# Editing a nanobody against a bacterial response regulator

The nanobody covers a patch of helices and adjoining loops on a bacterial response regulator transcription factor. This surface offers exposed backbone for hydrogen bonding among a mix of polar and nonpolar side chains.

Target sequence: MTRLLLLDDERVNGELLKLSLEMDGYTVTLCPGLSHARAAITADVSAFIIDHYLGQGETGLELLQEIRQGQTAAAPDSFVIVTSGDDRREEEALASGANMFLLKPFSPLKLSESIHQHLASSS

Starting nanobody: EVQLVESGGGLVQAGGSLRLSCVASGITVSTSNLAWYRQPPGNERDWVATIFGSFINYADSVKGRFTVSRDNAKNTLYLQMNSLEPEDTATYYCWDLGTEIWGQGTLVTVSS

In silico complex, binder last:
């Protein structure tokens, strides 16, 4: 069973993505904010989907940086997709070490396909 | 005490190639997340590339022309720069994501 962590503060969007990914066979932990995500990370999370903007001046890049710096239970080279409604965030995300950037709105099918391709190529 | 020391900069003609080195001490290059940045004269630092695990991200402006690699035995990060253009003229810096330490930089000048 492949575990995914989804960090998205928009509850309706997060639940839709979670349901779509679970229909494709993933186990999804949906986290509404950084504190919840930090508490929920385990070493068996296979991929992270992190919304860039989380409200109140917080960004998902903080979690990405913590992962890359070895400050979480996740492997520092874990697969991380950063999502944003602002295409100007793509370079910042990639420079911080995101494996992919997805501009909103994106198809849940495209998201699932991207995760599948990564997991197939890393086996 | 983490230190990053860049070298290999110099004057090169347009279309030429150059390889930059970043020798690290205090960190292990094979397990570190590292980046190359550059600062054109009179401008801000621009991101060039980031290496993390087996992945490398490149800025669009250098994709296909620049290649990052590691030499773990020498604890060194490389930037191979091919098909250089005058717009590539800059001071190039190595940066460690984990410690947020910068190197002192090495100057690359591309003449037409």
């Amino acid at each position: 069973m492949t575990r995914l962590l989804l960090l998205d503060d928009e509850r309706v969007n997060g639940e839709l993505l979670k349901l779509s990914l679970e229909m494709d066979g993933y186990t999804v932990t949906l986290c509404p904010g950084l504190s919840h995500a930090r508490a929920a990370i385990t070493a068996d999370v296979s991929a992270f989907i992190i919304d860039h903007y989380l409200g109140q001046g917080e960004t998902g890049l903080e979690l990405l940086q913590e992962i890359r710096q070895g400050q979480t239970a996740a492997a520092p080279d874990s697969f991380v997709i950063v999502t944003s409604g602002d295409d100007r965030r793509e370079e910042e995300a990639l420079a911080s070490g995101a494996n992919m950037f997805l501009l909103k709105p994106f198809s849940p099918l495209k998201l699932s396909e991207s995760i599948h391709q990564h997991l197939a190529s890393s086996s | 005490e983490v230190q990053l020391v860049e070298s290999g900069g110099g004057l090169v003609q347009a279309g030429g190639s150059l390889r930059l080195s970043c020798v690290a001490s205090g960190i292990t290059v094979s397990t570190s997340n590292l980046a190359w940045y550059r600062q054109p004269p009179g401008n801000e630092r621009d991101w060039v590339a980031t290496i993390f695990g087996s992945f490398i991200n490149y800025a669009d402006s250098v994709k296909g022309r620049f290649t990052v690699s590691r030499d773990n035995a020498k604890n060194t990060l490389y930037l191979q720069m091919n098909s250089l253009e005058p717009e590539d003229t800059a001071t190039y810096y190595c940066w460690d994501l984990g410690t947020e330490i910068w190197g002192q930089g090495t100057l690359v000048t591309v003449s037409s």

Every structure and binding outcome here is computed, not measured.

In the starting model, the binder's N33, in CDR1, lies against target R68 and hydrogen bonds to its backbone. Framework residue W47 covers target E91, L94 and A95. In CDR2, T50 bonds to the backbone of target A95, F52 rests on target R68, G97 and N99, and N57 bonds to the backbone of target L94 and A98. In CDR3, the backbone of L97 bonds to target Q69.

Each variant is made from the working design, the best so far, which at first is the starting nanobody.

## 1. N33->S + T50->I

After N33->S + T50->I, the binder is predicted to show a large loss in affinity. Both original residues hydrogen bond to target backbone, and the variant has no reliable placement. Serine may be too short, and isoleucine lacks threonine's hydroxyl, but their effects cannot be separated.

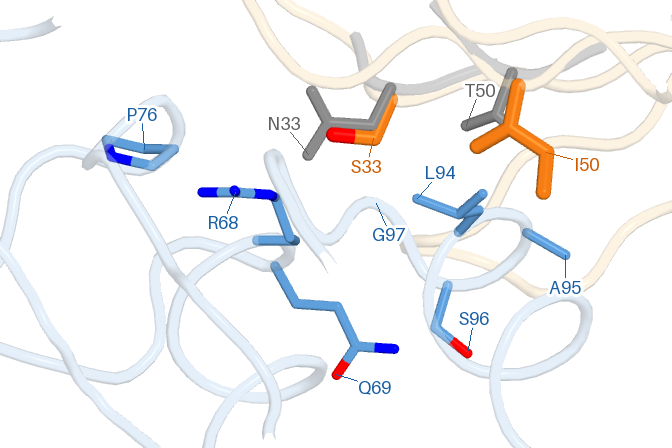
N33->S + T50->I laid onto the earlier pose near target R68 and A95, with old side chains gray, new ones orange and target residues blue. In every panel, a dashed line is a polar contact in that particular model; the text follows the consensus of the predictions, so the two can differ.

## 2. F55->W + L97->R

The complex bearing F55->W + L97->R is predicted to be far looser than with the working design. Beforehand, binder F55 only grazes target D77, N99 and H118, while binder L97 bonds to target Q69. No dependable pose emerges afterward, so added bulk, added charge or both could be responsible.

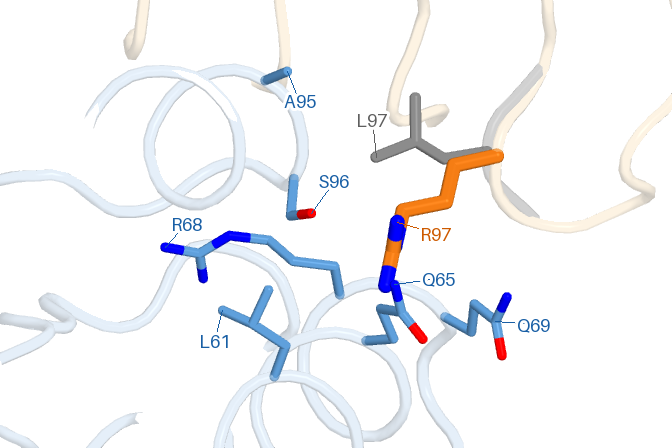
L97->R laid onto the earlier pose near target Q65, R68 and Q69.

## 3. N33->Q

The computed consequence of N33->Q is a large loss in binding. Glutamine keeps the amide but adds a methylene, and the binder no longer docks convincingly. The bond to the backbone of target R68 may depend on asparagine's shorter reach.

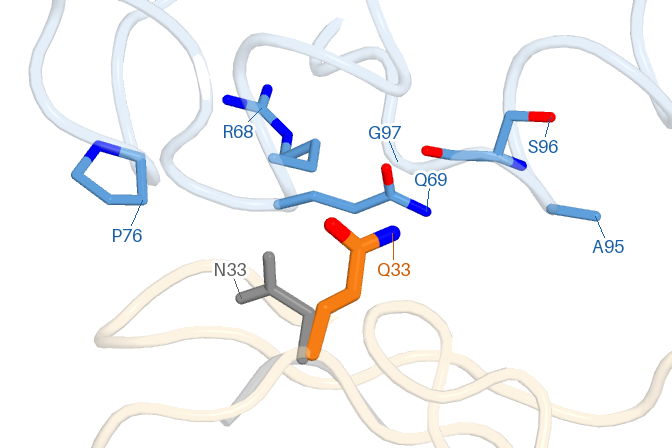
N33->Q laid onto the earlier pose near target R68 and P76.

## 4. N33->G

When N33->G enters the working design, predicted binding declines. Glycine gives up the hydrogen bond and packing at target R68 and makes no lasting contact. The loss is milder than with glutamine, suggesting that a gap costs less here than an ill-fitting side chain.

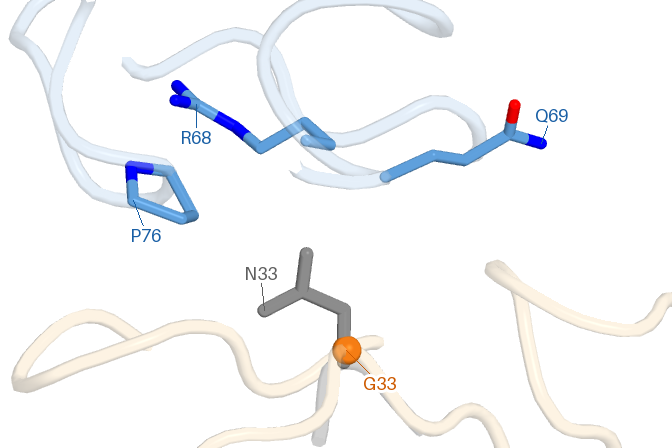
N33->G beside target R68, Q69 and P76.

## 5. F52->D

After F52->D, the binder is expected to lose much of its affinity. The ring that lay against target R68, G97 and N99 is gone, and no clear binding mode remains. Despite the nearby arginine, stripping water from a carboxylate may cost too much at this site.

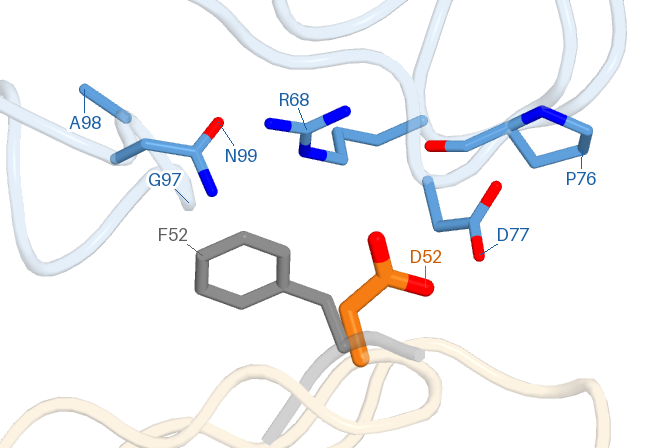
F52->D laid onto the earlier pose near target R68, D77, G97 and N99.

## 6. F52->W

With F52->W, the modelled complex is far looser. Tryptophan is still aromatic, yet the variant's position on the target becomes uncertain. Its larger ring may not fit the space beside target R68 and G97.

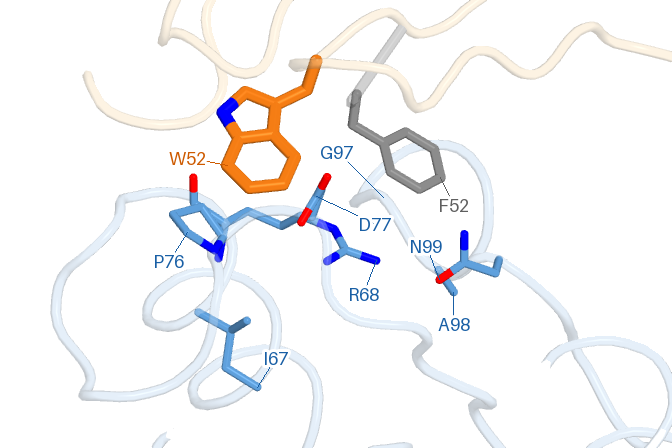
F52->W beside target R68, G97 and N99.

## 7. E100->K

E100->K brings a predicted gain in binding and is carried into the working design. This CDR3 glutamate only brushes target Q69, and lysine holds no persistent contact, so contacts do not explain the gain. Because the target has more acidic than basic residues, a more favorable overall charge is one possibility.

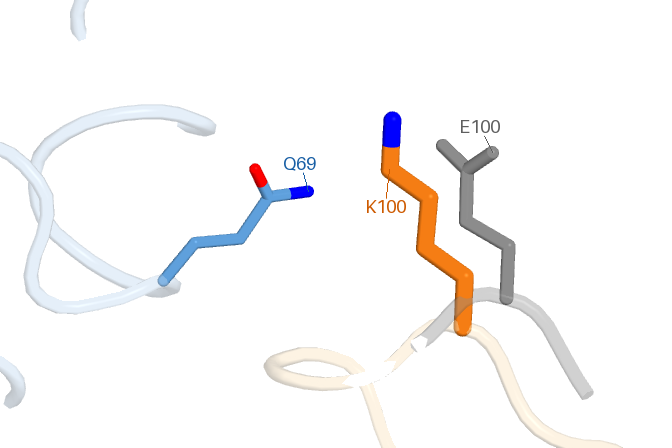
E100->K beside target Q69.

## 8. L97->N

When L97->N is introduced, computed binding declines sharply, leaving no trustworthy pose. Leucine bonds to target Q69 through its backbone, which asparagine could also do in principle. The side chain therefore seems to matter too, perhaps by supplying nonpolar surface or shaping CDR3.

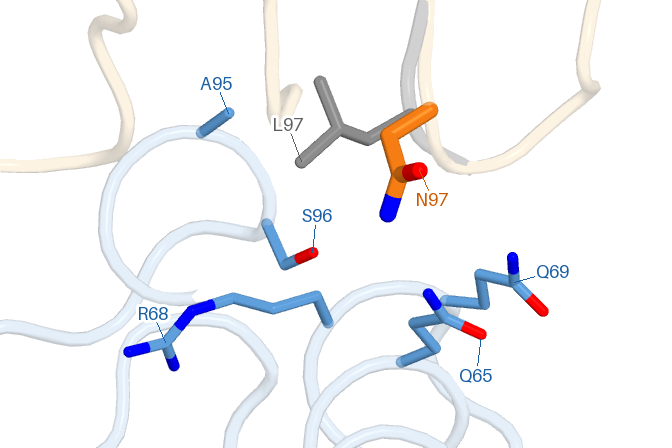
L97->N laid onto the earlier pose near target R68 and Q69.

## 9. F52->H

After F52->H, predicted affinity falls far below that of the working design. Phenylalanine sits against target R68 and G97, whereas the histidine variant cannot be placed reliably. Together with the aspartate result, this suggests that the site disfavors polar side chains.

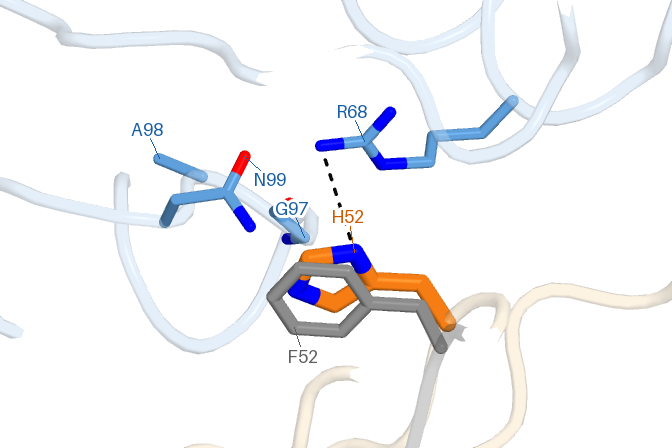
F52->H beside target R68, G97 and N99.

## 10. K100->Q

The complex bearing K100->Q is expected to be looser, so lysine stays. Glutamine lightly touches target Q69, where lysine has no stable contact, so direct contact again offers no explanation. Lysine now outperforms both an acidic and a neutral residue, consistent with a benefit from positive charge.

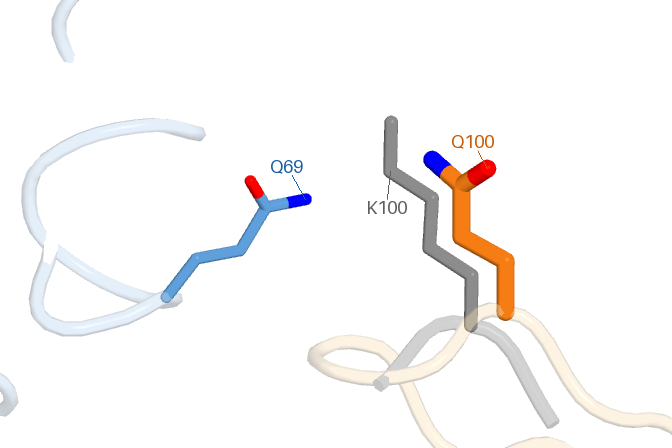
K100->Q beside target Q69.

## 11. F52->P

F52->P yields a computed gain in binding and joins E100->K in the working design. Proline leaves target R68, nestles against target G97 and N99, and bonds to N99 through its own backbone.

The neighbors adjust as well. Binder F55 now leans on target N99, and binder N57 trades its bond to the backbone of target L94 for that of N99. Binder N33 loses its bond to target R68. A compact, rigid residue may let CDR2 settle closer to the target loop.

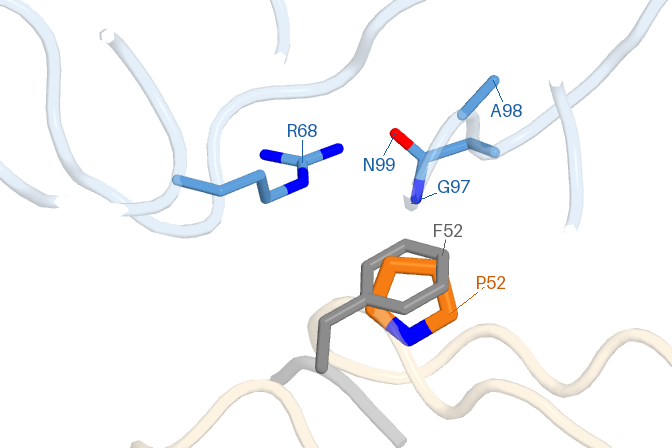
F52->P beside target R68, G97 and N99.

## 12. N33->Q

When N33->Q is introduced alongside proline, predicted binding declines steeply. Asparagine now bonds to the backbone of target P76, while glutamine reaches that of target S96 instead. Binder P52 loses its hold on target N99, and binder F55 leaves target F79. New contacts from binder T50, P52 and N57 to target A95, R68 and L94, respectively, do not compensate. The longer side chain appears to shift the whole interface.

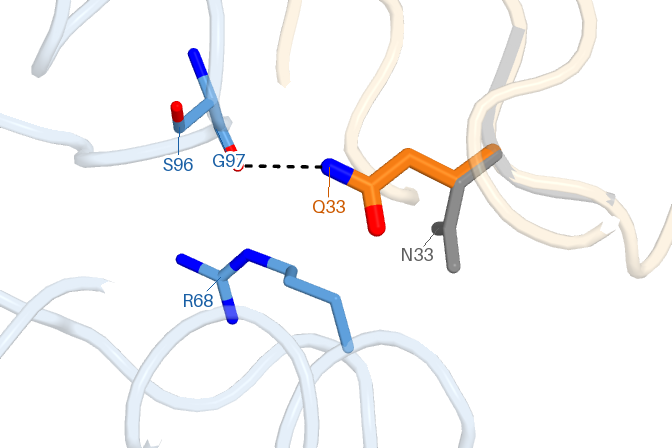
N33->Q near target R68, S96 and G97, with the old binder laid onto the new pose.

## 13. P52->V + F55->Y

After P52->V + F55->Y, the binder is predicted to show a large gain in affinity, and both edits enter the working design. Valine gives up proline's contacts with target N99 and fits against target R68, D77 and G97. Tyrosine keeps the ring's packing on target F79, N99 and H118 and adds a hydrogen bond to H118.

The gain comes even though binder N33 stops packing against target R68 and binder T50 loses its bond to target A95. Valine's compact shape and tyrosine's hydroxyl are both plausible contributors, but neither is tested alone.

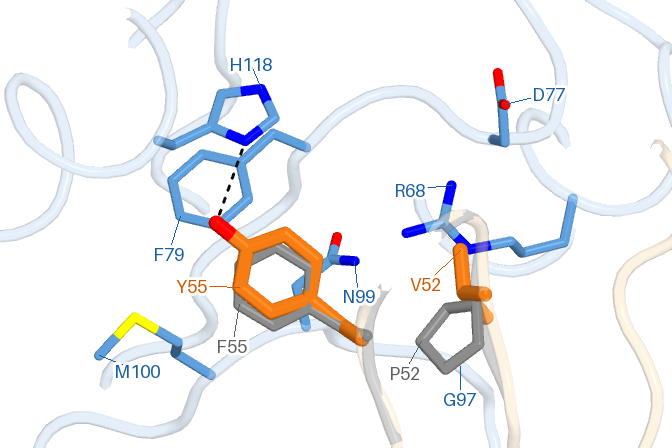
P52->V + F55->Y beside target R68, D77, F79, N99 and H118.

## 14. T50->S + Y55->N

With T50->S + Y55->N, the complex is predicted to be far looser, and its geometry is uncertain. Binder T50 now only skims target L94, A95 and G97, whereas binder Y55 engages target F79, N99 and H118. Losing the ring is the likelier cause, though serine may contribute.

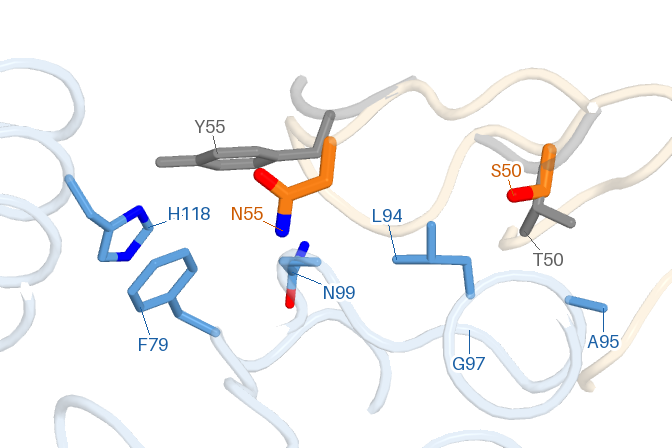
T50->S + Y55->N laid onto the earlier pose near target F79, A95 and H118.

## 15. T50->D

T50->D causes a large computed loss in binding, with no settled pose. Threonine's contact with target L94, A95 and G97 is light, but light contact does not make a position free to change. Aspartate probably puts an unpaired charge near nonpolar side chains and backbone carbonyls.

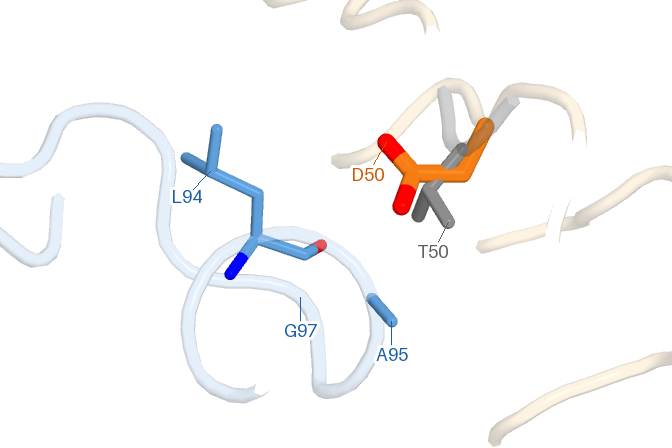
T50->D laid onto the earlier pose near target L94, A95 and G97.

## 16. Y55->Q

When Y55->Q is introduced, modelled binding declines greatly. Glutamine touches and hydrogen bonds to target N99 but abandons target F79 and H118. Binder K100, which by now rests on target Q69, loses that contact too. An amide apparently cannot replace a broad ring tipped with a hydroxyl.

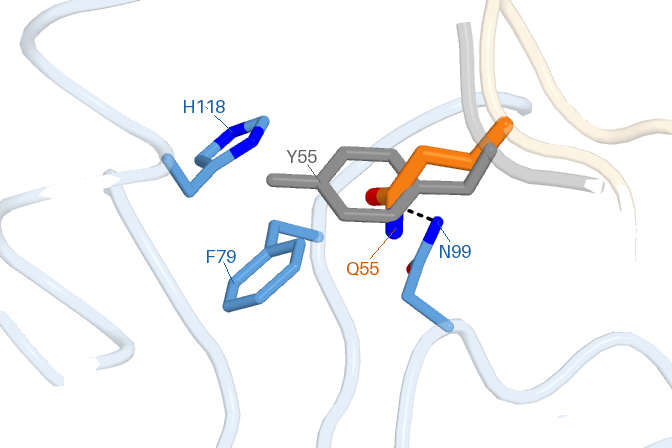
Y55->Q beside target F79, N99 and H118.

## 17. Y55->N + G98->R

After Y55->N + G98->R, affinity is expected to drop far, and no credible pose is found. Asparagine removes the ring that meets target F79 and H118, while arginine adds bulk where binder G98 scarcely reaches target R68 and Q69. The glutamine result suggests that losing tyrosine could suffice, leaving arginine's own effect unknown.

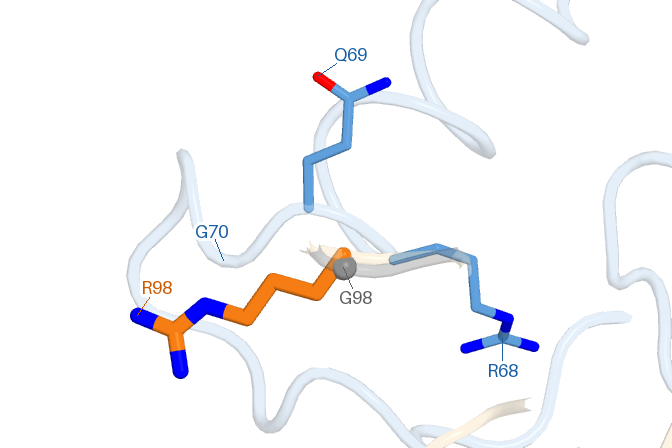
G98->R laid onto the earlier pose near target R68, Q69 and G70.

## 18. N57->W

The complex bearing N57->W is predicted to be much looser, with no well-defined arrangement. Asparagine lies against target L94 and bonds to the backbone of target A98 and N99. Tryptophan probably cannot reproduce those bonds and may crowd the loop.

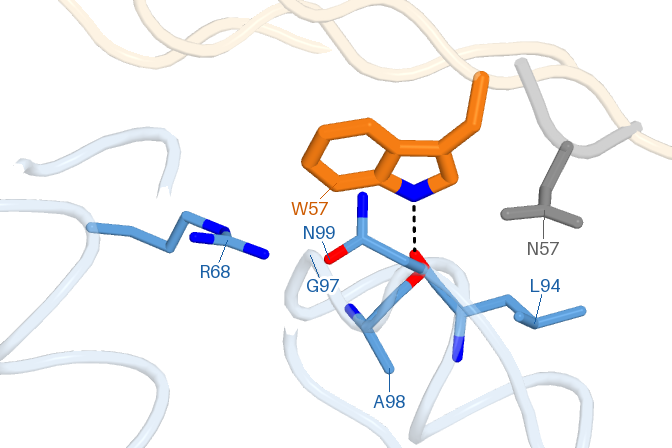
N57->W beside target L94, A98 and N99.

## The resulting design

The best design carries F52->V + F55->Y + E100->K relative to the start. It is predicted to bind far better than the starting nanobody, and its interface is modelled with confidence.

Final sequence: EVQLVESGGGLVQAGGSLRLSCVASGITVSTSNLAWYRQPPGNERDWVATIVGSYINYADSVKGRFTVSRDNAKNTLYLQMNSLEPEDTATYYCWDLGTKIWGQGTLVTVSS

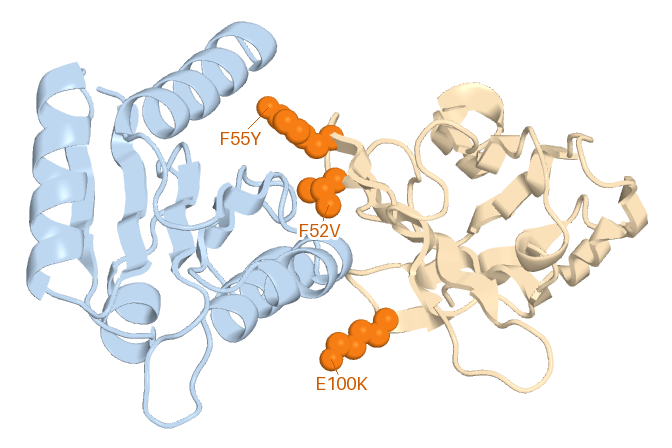
The whole final complex, with the target pale blue, the binder pale orange and the side chains that differ from the start as orange spheres.

## What this target wants from a binder

The predictions favor an interface centered on CDR2. At binder position 52 they favor a compact nonpolar residue, with valine lying against target R68, D77 and G97. At 55 they favor an aromatic ring across target F79, N99 and H118, with tyrosine also bonding to H118. Asparagines at binder positions 33 and 57 suit the exposed target backbone, the former at P76 and the latter at A98 and N99.

Around this core, binder L97 meets target R68, and lysine, near target Q69, is the best residue tried at binder position 100. Binder W47 covers target E91, L94 and A95, although no variant tests it.

The predictions argue against lengthening or removing the binder's side chain at 33, placing aspartate at 50, or putting aspartate, histidine or tryptophan at 52. They also disfavor tryptophan at 57 and an amide in place of the ring at 55 or the leucine at 97.